Client: A tyrosine on a helix, with several other tyrosines nearby, marks the site I am asking about on a bacterial HEPN domain-containing protein.

The target sequence is: MWLLMNNREKYEYWLDIAEYDLETARANYGSNRYLYVVFMCQQAVEKIVKGLHVLYIGEEADRTHNIARVFNKIFNKEENSKIIIDKEFDNKAKEYMDFFGELLYYYIAERYPSYKEKLSTVISKDKAKSVLDKSEEVFVWLKSLSQYKG

The starting nanobody is: EVQLLESGGGEVQPGGSLRLSCAASGFTLSDGINSWYRQAPGKQREWVSTIIYKSLTVYAESVKGRFTISRDNAKNTLYLQMSSLRAEDTAVYYCATFRLDDNEPDDKLKTYWGQGTLVTVKP

A model of the two together, with the target as the first chain:
């Protein structure tokens, strides 16, 4: 099945599973599971960026969880950035690259019990909401980037 | 190559203050989880403080309220501001960074340690 899909279809598959993760983040917020809000946000953003990699590059992204690195591989290529008709692309990319860095911390902490415990002491309801809101904003923007490539 | 270099250790009287620095090269500190550890003579290395991302800071109970961890991203340097020092704070202080190894496919954590800086609080 996968080998028969074109790049747009593969992107839509990545988008579908990314949307599921974002919905899971919302559910965790509603059930006061704030640590898992930030973990699921990391997963959602990583997946849509990997979907964009397939769409723009035509290949699966590396198995890294460093979202910023995957994003840069796509948009450091001039041919990909010049088809973007968003006058604020450079500003948004710079801002959201910083957020991708934050999400990497949540991935690292989730995988290692000592850091997961430390993180749990500082992820409040307000922090989880802030991360969720930013993830929603970033996700909408990332999704919009799919419109510039057939 | 990742390198961490601590400085700022020395001798101080009880109740005094010191600021430790840890300069990083070969990587960006803000891409990882940064910590201070210490090892007193004859004791096991113990965790002191961790900074996660920009400002999510955590402290060992024994230093809470007296030590402050911070990071200057422009200088790529981690700090430990120590105040109200006590004899039991005498130790070699190490900075450490925990990050994904960009050269490994399975997201392995790689730990980089500095060489340490000696802090001596006179009895």
């Amino acid at each position: 099945m996968w080998l028969l899909m074109n790049n747009r279809e593969k992107y839509e598959y990545w988008l579908d599973i990314a949307e599921y993760d974002l919905e899971t983040a919302r559910a965790n917020y509603g059930s006061n599971r704030y640590l898992y809000v930030v973990f699921m946000c990391q997963q959602a953003v990583e997946k849509i960026v990997k979907g964009l990699h397939v769409l723009y590059i035509g290949e699966e992204a590396d198995r890294t969880h460093n979202i910023a690195r995957v994003f840069n591989k796509i948009f450091n290529k001039e041919e990909n950035s010049k088809i973007i008709i968003d006058k604020e692309f450079d500003n948004k990319a710079k801002e959201y690259m910083d957020f991708f860095g934050e999400l990497l911390y949540y991935y690292i902490a989730e995988r290692y019990p000592s850091y997961k415990e430390k993180l749990s002491t500082v992820i409040s309801k307000d922090k989880a909401k802030s991360v969720l809101d930013k993830s929603e904003e970033v996700f909408v923007w990332l999704k919009s980037l799919s419109q510039y490539k057939g | 190559e990742v390198q961490l270099l601590e400085s700022g250790g020395g001798e101080v009287q009880p109740g005094g203050s010191l600021r430790l620095s840890c300069a990083a090269s070969g990587f960006t500190l803000s891409d990882g989880i940064n910590s201070w550890y210490r090892q007193a003579p004859g004791k096991q290395r113990e965790w002191v403080s961790t900074i996660i991302y920009k400002s999510l800071t955590v402290y060992a109970e024994s230093v809470k309220g007296r030590f402050t961890i911070s990071r200057d991203n422009a200088k790529n340097t981690l700090y430990l501001q120590m105040s109200s020092l006590r004899a039991e704070d005498t130790a070699v202080y190490y900075c450490a960074t925990f990050r994904l190894d960009d050269n490994e496919p399975d997201d392995k954590l790689k730990t980089y340690w500095g060489q340490g800086t000696l802090v001596t609080v006179k009895p």

Consultant: That tyrosine is target Y115. Numbering runs sequentially along each chain, without an antibody scheme. Every structure and binding change here is computed, and none is confirmed by measurement. Each step modifies the best design so far, called the parent.

Client: True or false: relative to the start, L109I in the binder's CDR3 loop would favor binding.

Consultant: False; predicted binding is about the same, so the start remains the parent. Isoleucine keeps the hydrophobic character and only moves a branch in the side chain. Neither version can be placed reliably on the target, so there are no contacts to compare.

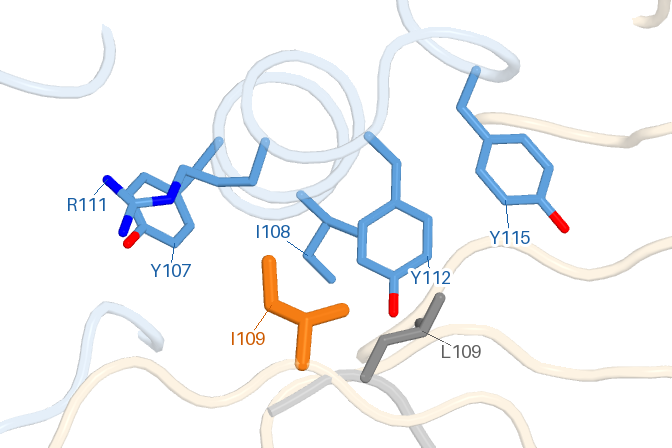
L109I near target Y107, I108, R111, Y112 and Y115, with the old side chain gray, the new one orange and target residues blue. Each close-up shows one of several predicted models, with close polar atoms joined by dashes; a bond that most other predictions lack is treated as absent in the text.

Client: Describe the binding consequence of G32M in CDR1 with V58R in CDR2.

Consultant: Decline, by prediction, and both are dropped. One substitution adds bulk at a flexible glycine, and the other adds a long, positively charged side chain. The pose is uncertain before and after, so contacts cannot explain the result.

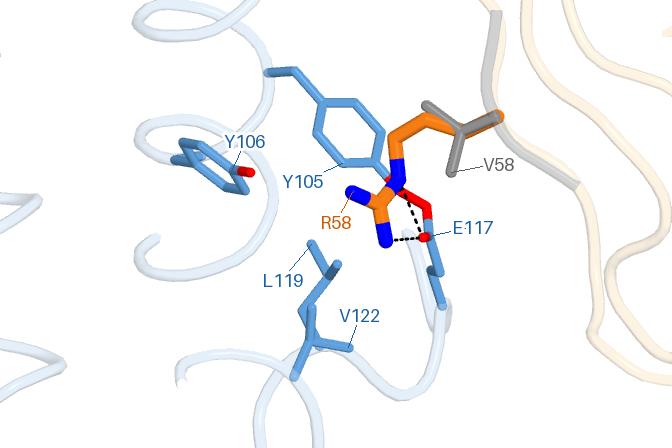
V58R near target Y105, Y106, E117, L119 and V122, with the old binder laid onto the new pose.

Client: In the model, do I52Y and V58A, both in CDR2, tighten or loosen the complex?

Consultant: They tighten the modelled complex greatly, and this becomes the parent. A well-defined pose appears. Binder Y52 rests against target Y105, A109 and L119, hydrogen-bonds to the backbone of Y115 and L119, and makes a backbone hydrogen bond to Y105. Binder A58 only grazes target K118 and V122. Tyrosine, offering both a ring and a hydroxyl, looks like the larger contributor, but this step does not separate the two substitutions.

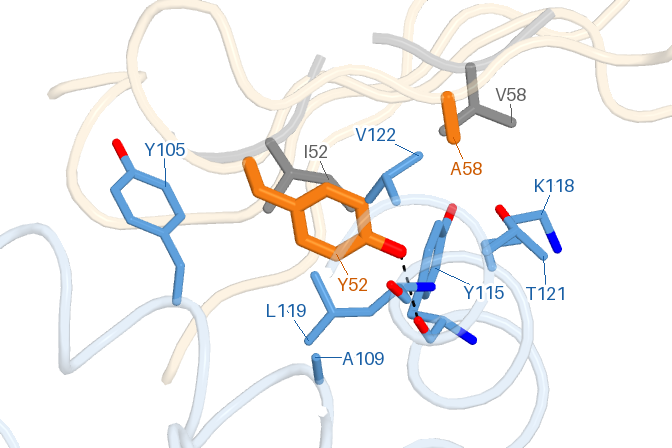
I52Y and V58A with target Y105, A109, Y115, K118, L119, T121 and V122.

Client: Which direction does binding move with Y52D plus F98H in CDR3?

Consultant: Steeply downward in the prediction, so the parent stays. The pose becomes unreliable. Aspartate puts a short, charged group where binder Y52 meets a largely hydrophobic surface, while histidine is more polar than binder F98, which lies against target Y112 and Y115. Either change could be responsible.

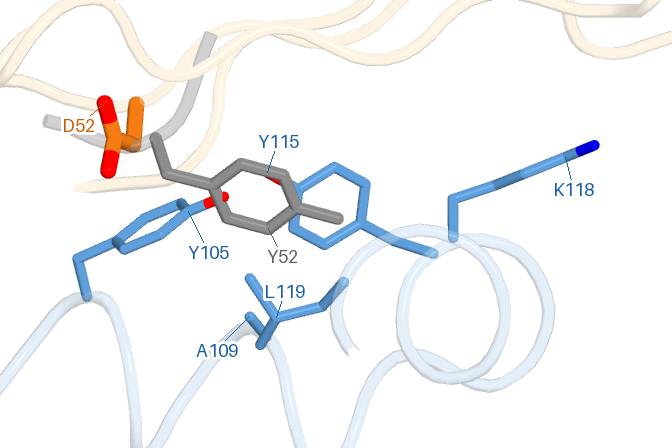
Y52D with target Y105, A109, Y115, K118 and L119.

Client: Rate F98V: helps, hurts, or neutral?

Consultant: It helps predicted binding and is carried forward. Valine still contacts target Y112 and Y115, and binder L109 now reaches Y112 too, although binder Y52 loses its backbone hydrogen bond to target Y105. A smaller hydrophobic side chain may let CDR3 settle more comfortably around the target's rings.

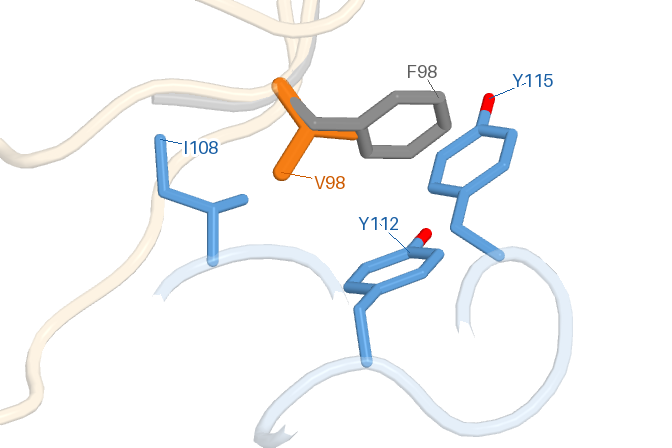
F98V with target I108, Y112 and Y115.

Client: Is L56N in CDR2 likely to hurt the interaction?

Consultant: Yes, it is predicted to hurt badly, and leucine stays. Binder L56 nestles among target Y106, L119, V122 and I123, whereas the asparagine variant has no dependable pose. The side chains are similar in size, so the likely problem is a polar amide on a greasy patch.

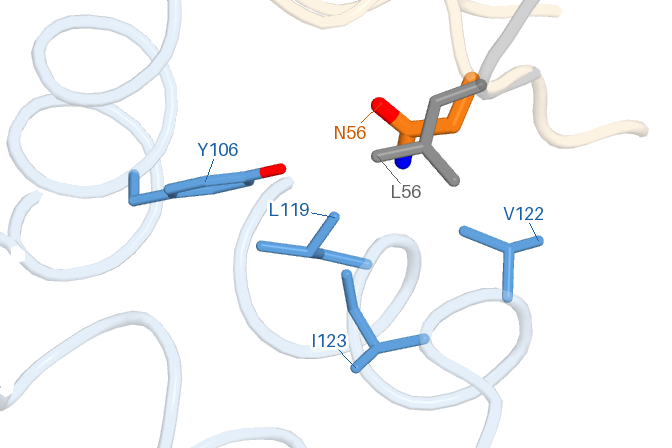
L56N near target Y106, L119, V122 and I123, with the variant laid onto the parent's pose.

Client: True or false: Y52D with D106Y in CDR3 would favor binding over the parent.

Consultant: False; the pair strongly disfavors predicted binding and is discarded. The binder again loses its defined placement. In the parent, D106 only brushes target R63 and H65, while Y52 both contacts and hydrogen-bonds to target Y115 and L119. Suspicion falls on Y52D, now shared by two steep declines, though neither isolates it.

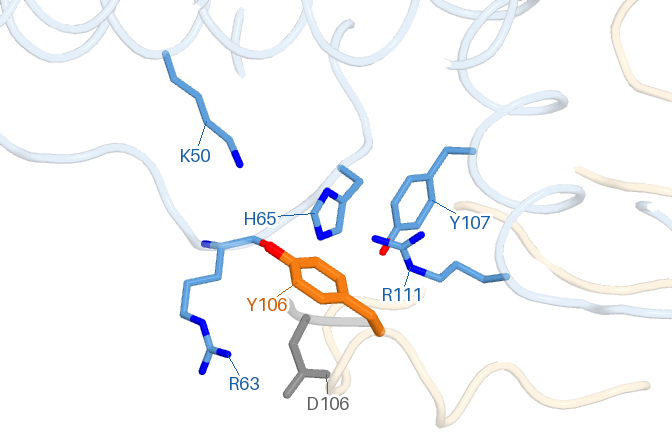
D106Y near target K50, R63, H65, Y107 and R111, with the variant laid onto the parent's pose.

Client: Give me a verdict on the binding consequence of Y52W.

Consultant: Decline, and a large one in the model, so tyrosine stays. Tryptophan touches target Y105, Y115, K118, L119 and V122, but the hydrogen bonds to the target backbone disappear. Binder Y37 also loses its hydrogen bond to target Y115, and binder L56 leaves target L119 and I123. The bigger ring apparently disturbs its neighbors without replacing the hydroxyl.

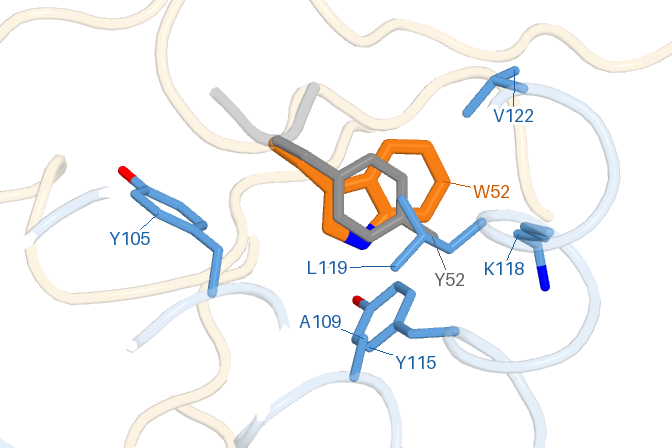
Y52W with target Y105, A109, Y115, K118, L119 and V122.

Client: Does Y52L tighten or loosen the modelled complex?

Consultant: It loosens the modelled complex severely and is not kept. No trustworthy pose remains. Leucine is hydrophobic but has neither the flat ring nor the hydroxyl that tyrosine presents to target Y115 and L119. Together with the tryptophan result, this suggests the position needs both shape and hydrogen bonding.

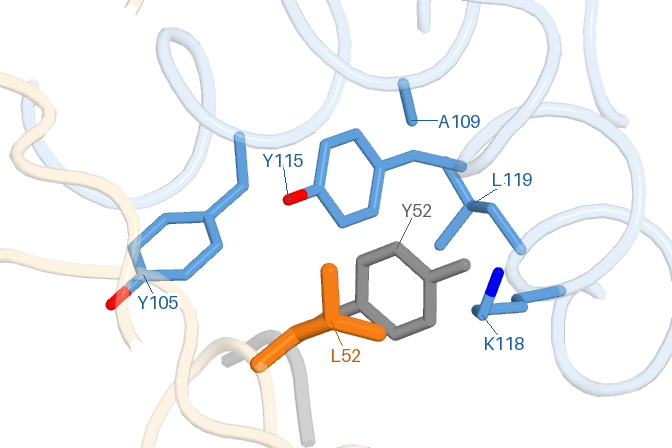
Y52L with target Y105, A109, Y115, K118 and L119.

Client: Which way does binding move with D102F in CDR3?

Consultant: Downward, by prediction, so the parent stands. Binder D102 makes a salt bridge and a backbone hydrogen bond with target R69, while phenylalanine finds no lasting contact. Binder Y52 and L100 also lose packing against target Y107 or Y115: Y52 against Y115, and L100 against Y107. Binder D107 gains hydrogen bonds to target T64 and the H65 backbone, but these seemingly cannot offset the lost charge pair and packing.

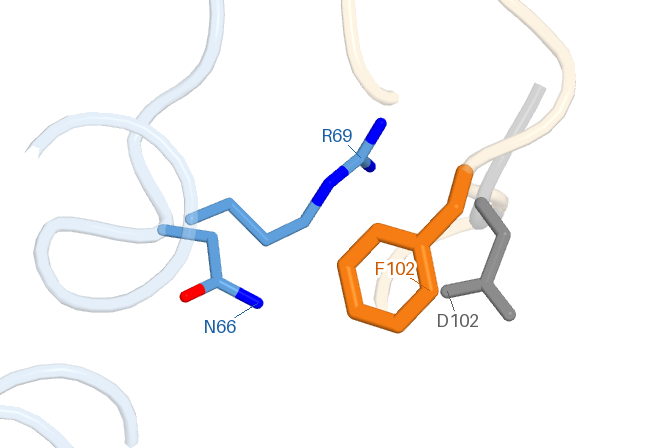
D102F with target N66 and R69.

Client: How do you rate S35Y in CDR1: helps, hurts, or neutral?

Consultant: It hurts predicted binding greatly, and serine stays. Binder S35 sits against target Y115 and hydrogen-bonds to it. Tyrosine touches Y112 and Y115 but loses that bond. Binder I33, T50 and Y52 all stop packing against Y115, despite new contacts elsewhere, including binder I33 with target Y105. The space around Y115 probably suits a small polar group better than another ring.

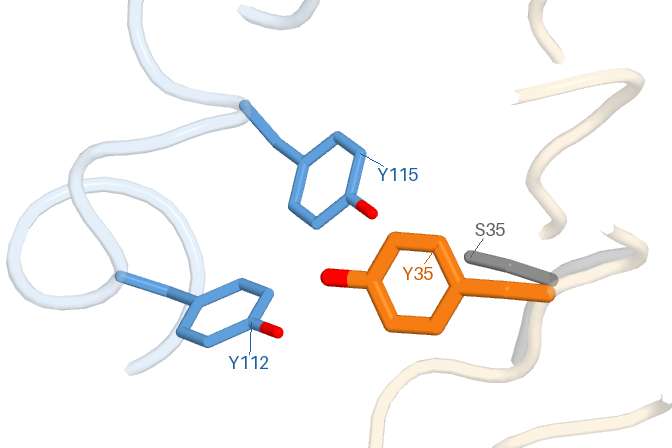
S35Y with target Y112 and Y115.

Client: Is T111L in CDR3 likely to hurt the interaction?

Consultant: No, the predicted interaction stays about the same, as does the parent. Both threonine and leucine merely skim target Y112, so the extra hydrophobic surface presumably has little to bury itself against. Binder T50 loses contact with target Y115 at no evident cost.

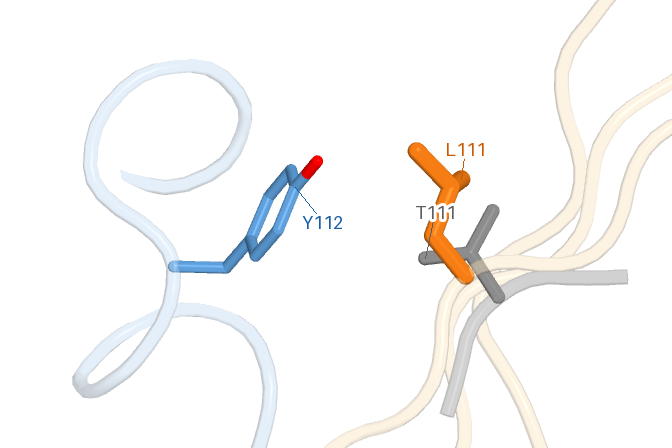
T111L with target Y112.

Client: True or false: V98Y with P105E, both in CDR3, would favor binding.

Consultant: False; the pair is expected to disfavor binding and is dropped. Binder Y98 reaches target I108 as well as Y112 and Y115, but binder L100 comes away from target Y107, and binder L109 from Y112. Glutamate makes no stable contact where proline lightly touches target R63. Either added bulk or the loss of proline's stiffness could reshape the loop.

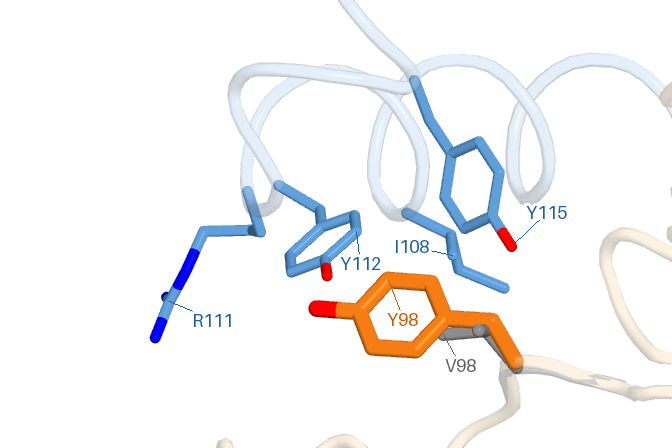
V98Y with target I108, R111, Y112 and Y115.

Client: What is the binding consequence of D31G in CDR1?

Consultant: Improvement, in the prediction, and this becomes the parent. Aspartate has only glancing contact with target L104 and I108, and glycine likewise with those and Y105. Elsewhere, binder D107 gains packing and a hydrogen bond with target T64, plus a hydrogen bond to the H65 backbone. Removing a charge beside hydrophobic residues or freeing the backbone may help, but the local contacts do not settle why.

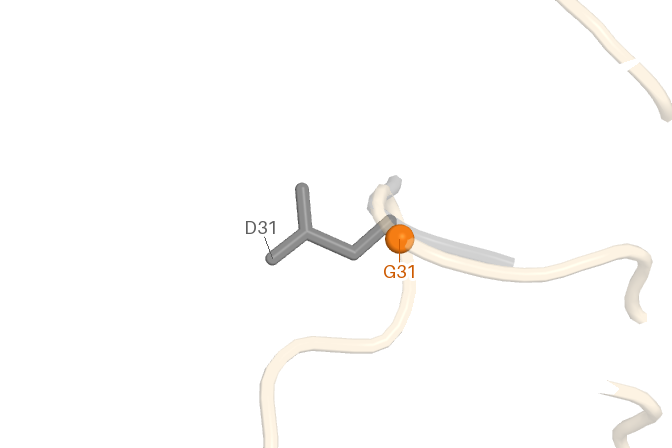
D31G, with no target residue close enough to be drawn.

Client: In the model, does S30Y in CDR1 tighten or loosen the complex?

Consultant: Neither; modelled binding is essentially unchanged, and serine stays. Binder S30 makes a backbone hydrogen bond to target Y105. Tyrosine leans against Y105 instead, while binder G31 takes over the backbone bond, which looks like an even trade.

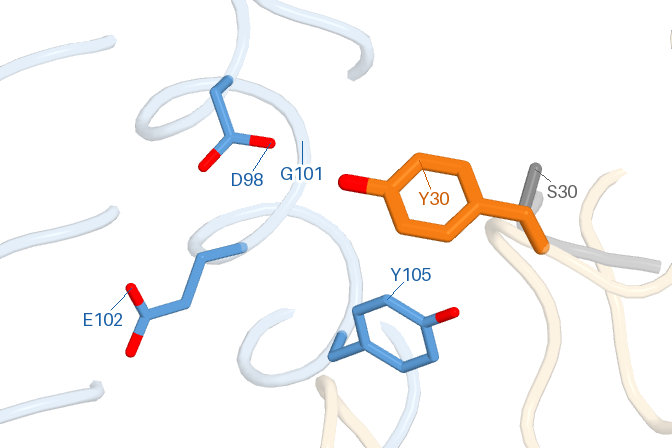
S30Y with target D98, G101, E102 and Y105.

Client: Which design comes out best overall?

Consultant: The one carrying D31G, I52Y, V58A and F98V. It is predicted to bind far better than the start, with a confidently modelled interface.

Its sequence is: EVQLLESGGGEVQPGGSLRLSCAASGFTLSGGINSWYRQAPGKQREWVSTIYYKSLTAYAESVKGRFTISRDNAKNTLYLQMSSLRAEDTAVYYCATVRLDDNEPDDKLKTYWGQGTLVTVKP

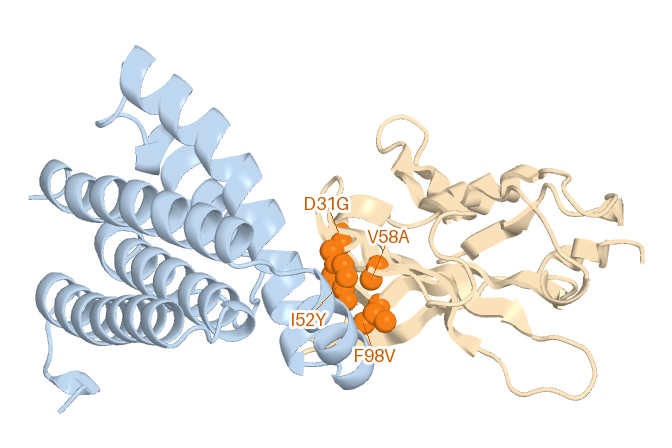
The whole final complex, with the target pale blue, the binder pale orange and side chains that differ from the start as orange spheres.

Client: What does this target want from a binder?

Consultant: The predictions favor a close, hydrogen-bonded fit around target Y115. On the binder, that means tyrosine at 52 to reach the target backbone, a small serine at 35 bonding to Y115 alongside framework Y37, and a compact hydrophobic valine at 98 against target Y112 and Y115.

Around that core, they favor leucine at 56 for the target's L119, V122 and I123 patch, aspartate at 102 opposite target R69, and glycine over aspartate at 31. Binder Y53 and K54 also engage target D98 in the model, though no step tests them. Positions 30 and 111 tolerate the larger residues tried, without gain.

The predictions argue against replacing Y52, adding a ring at 35, making 56 polar or removing the charge at 102. Touching more target residues is no advantage here when it costs existing hydrogen bonds and neighboring contacts.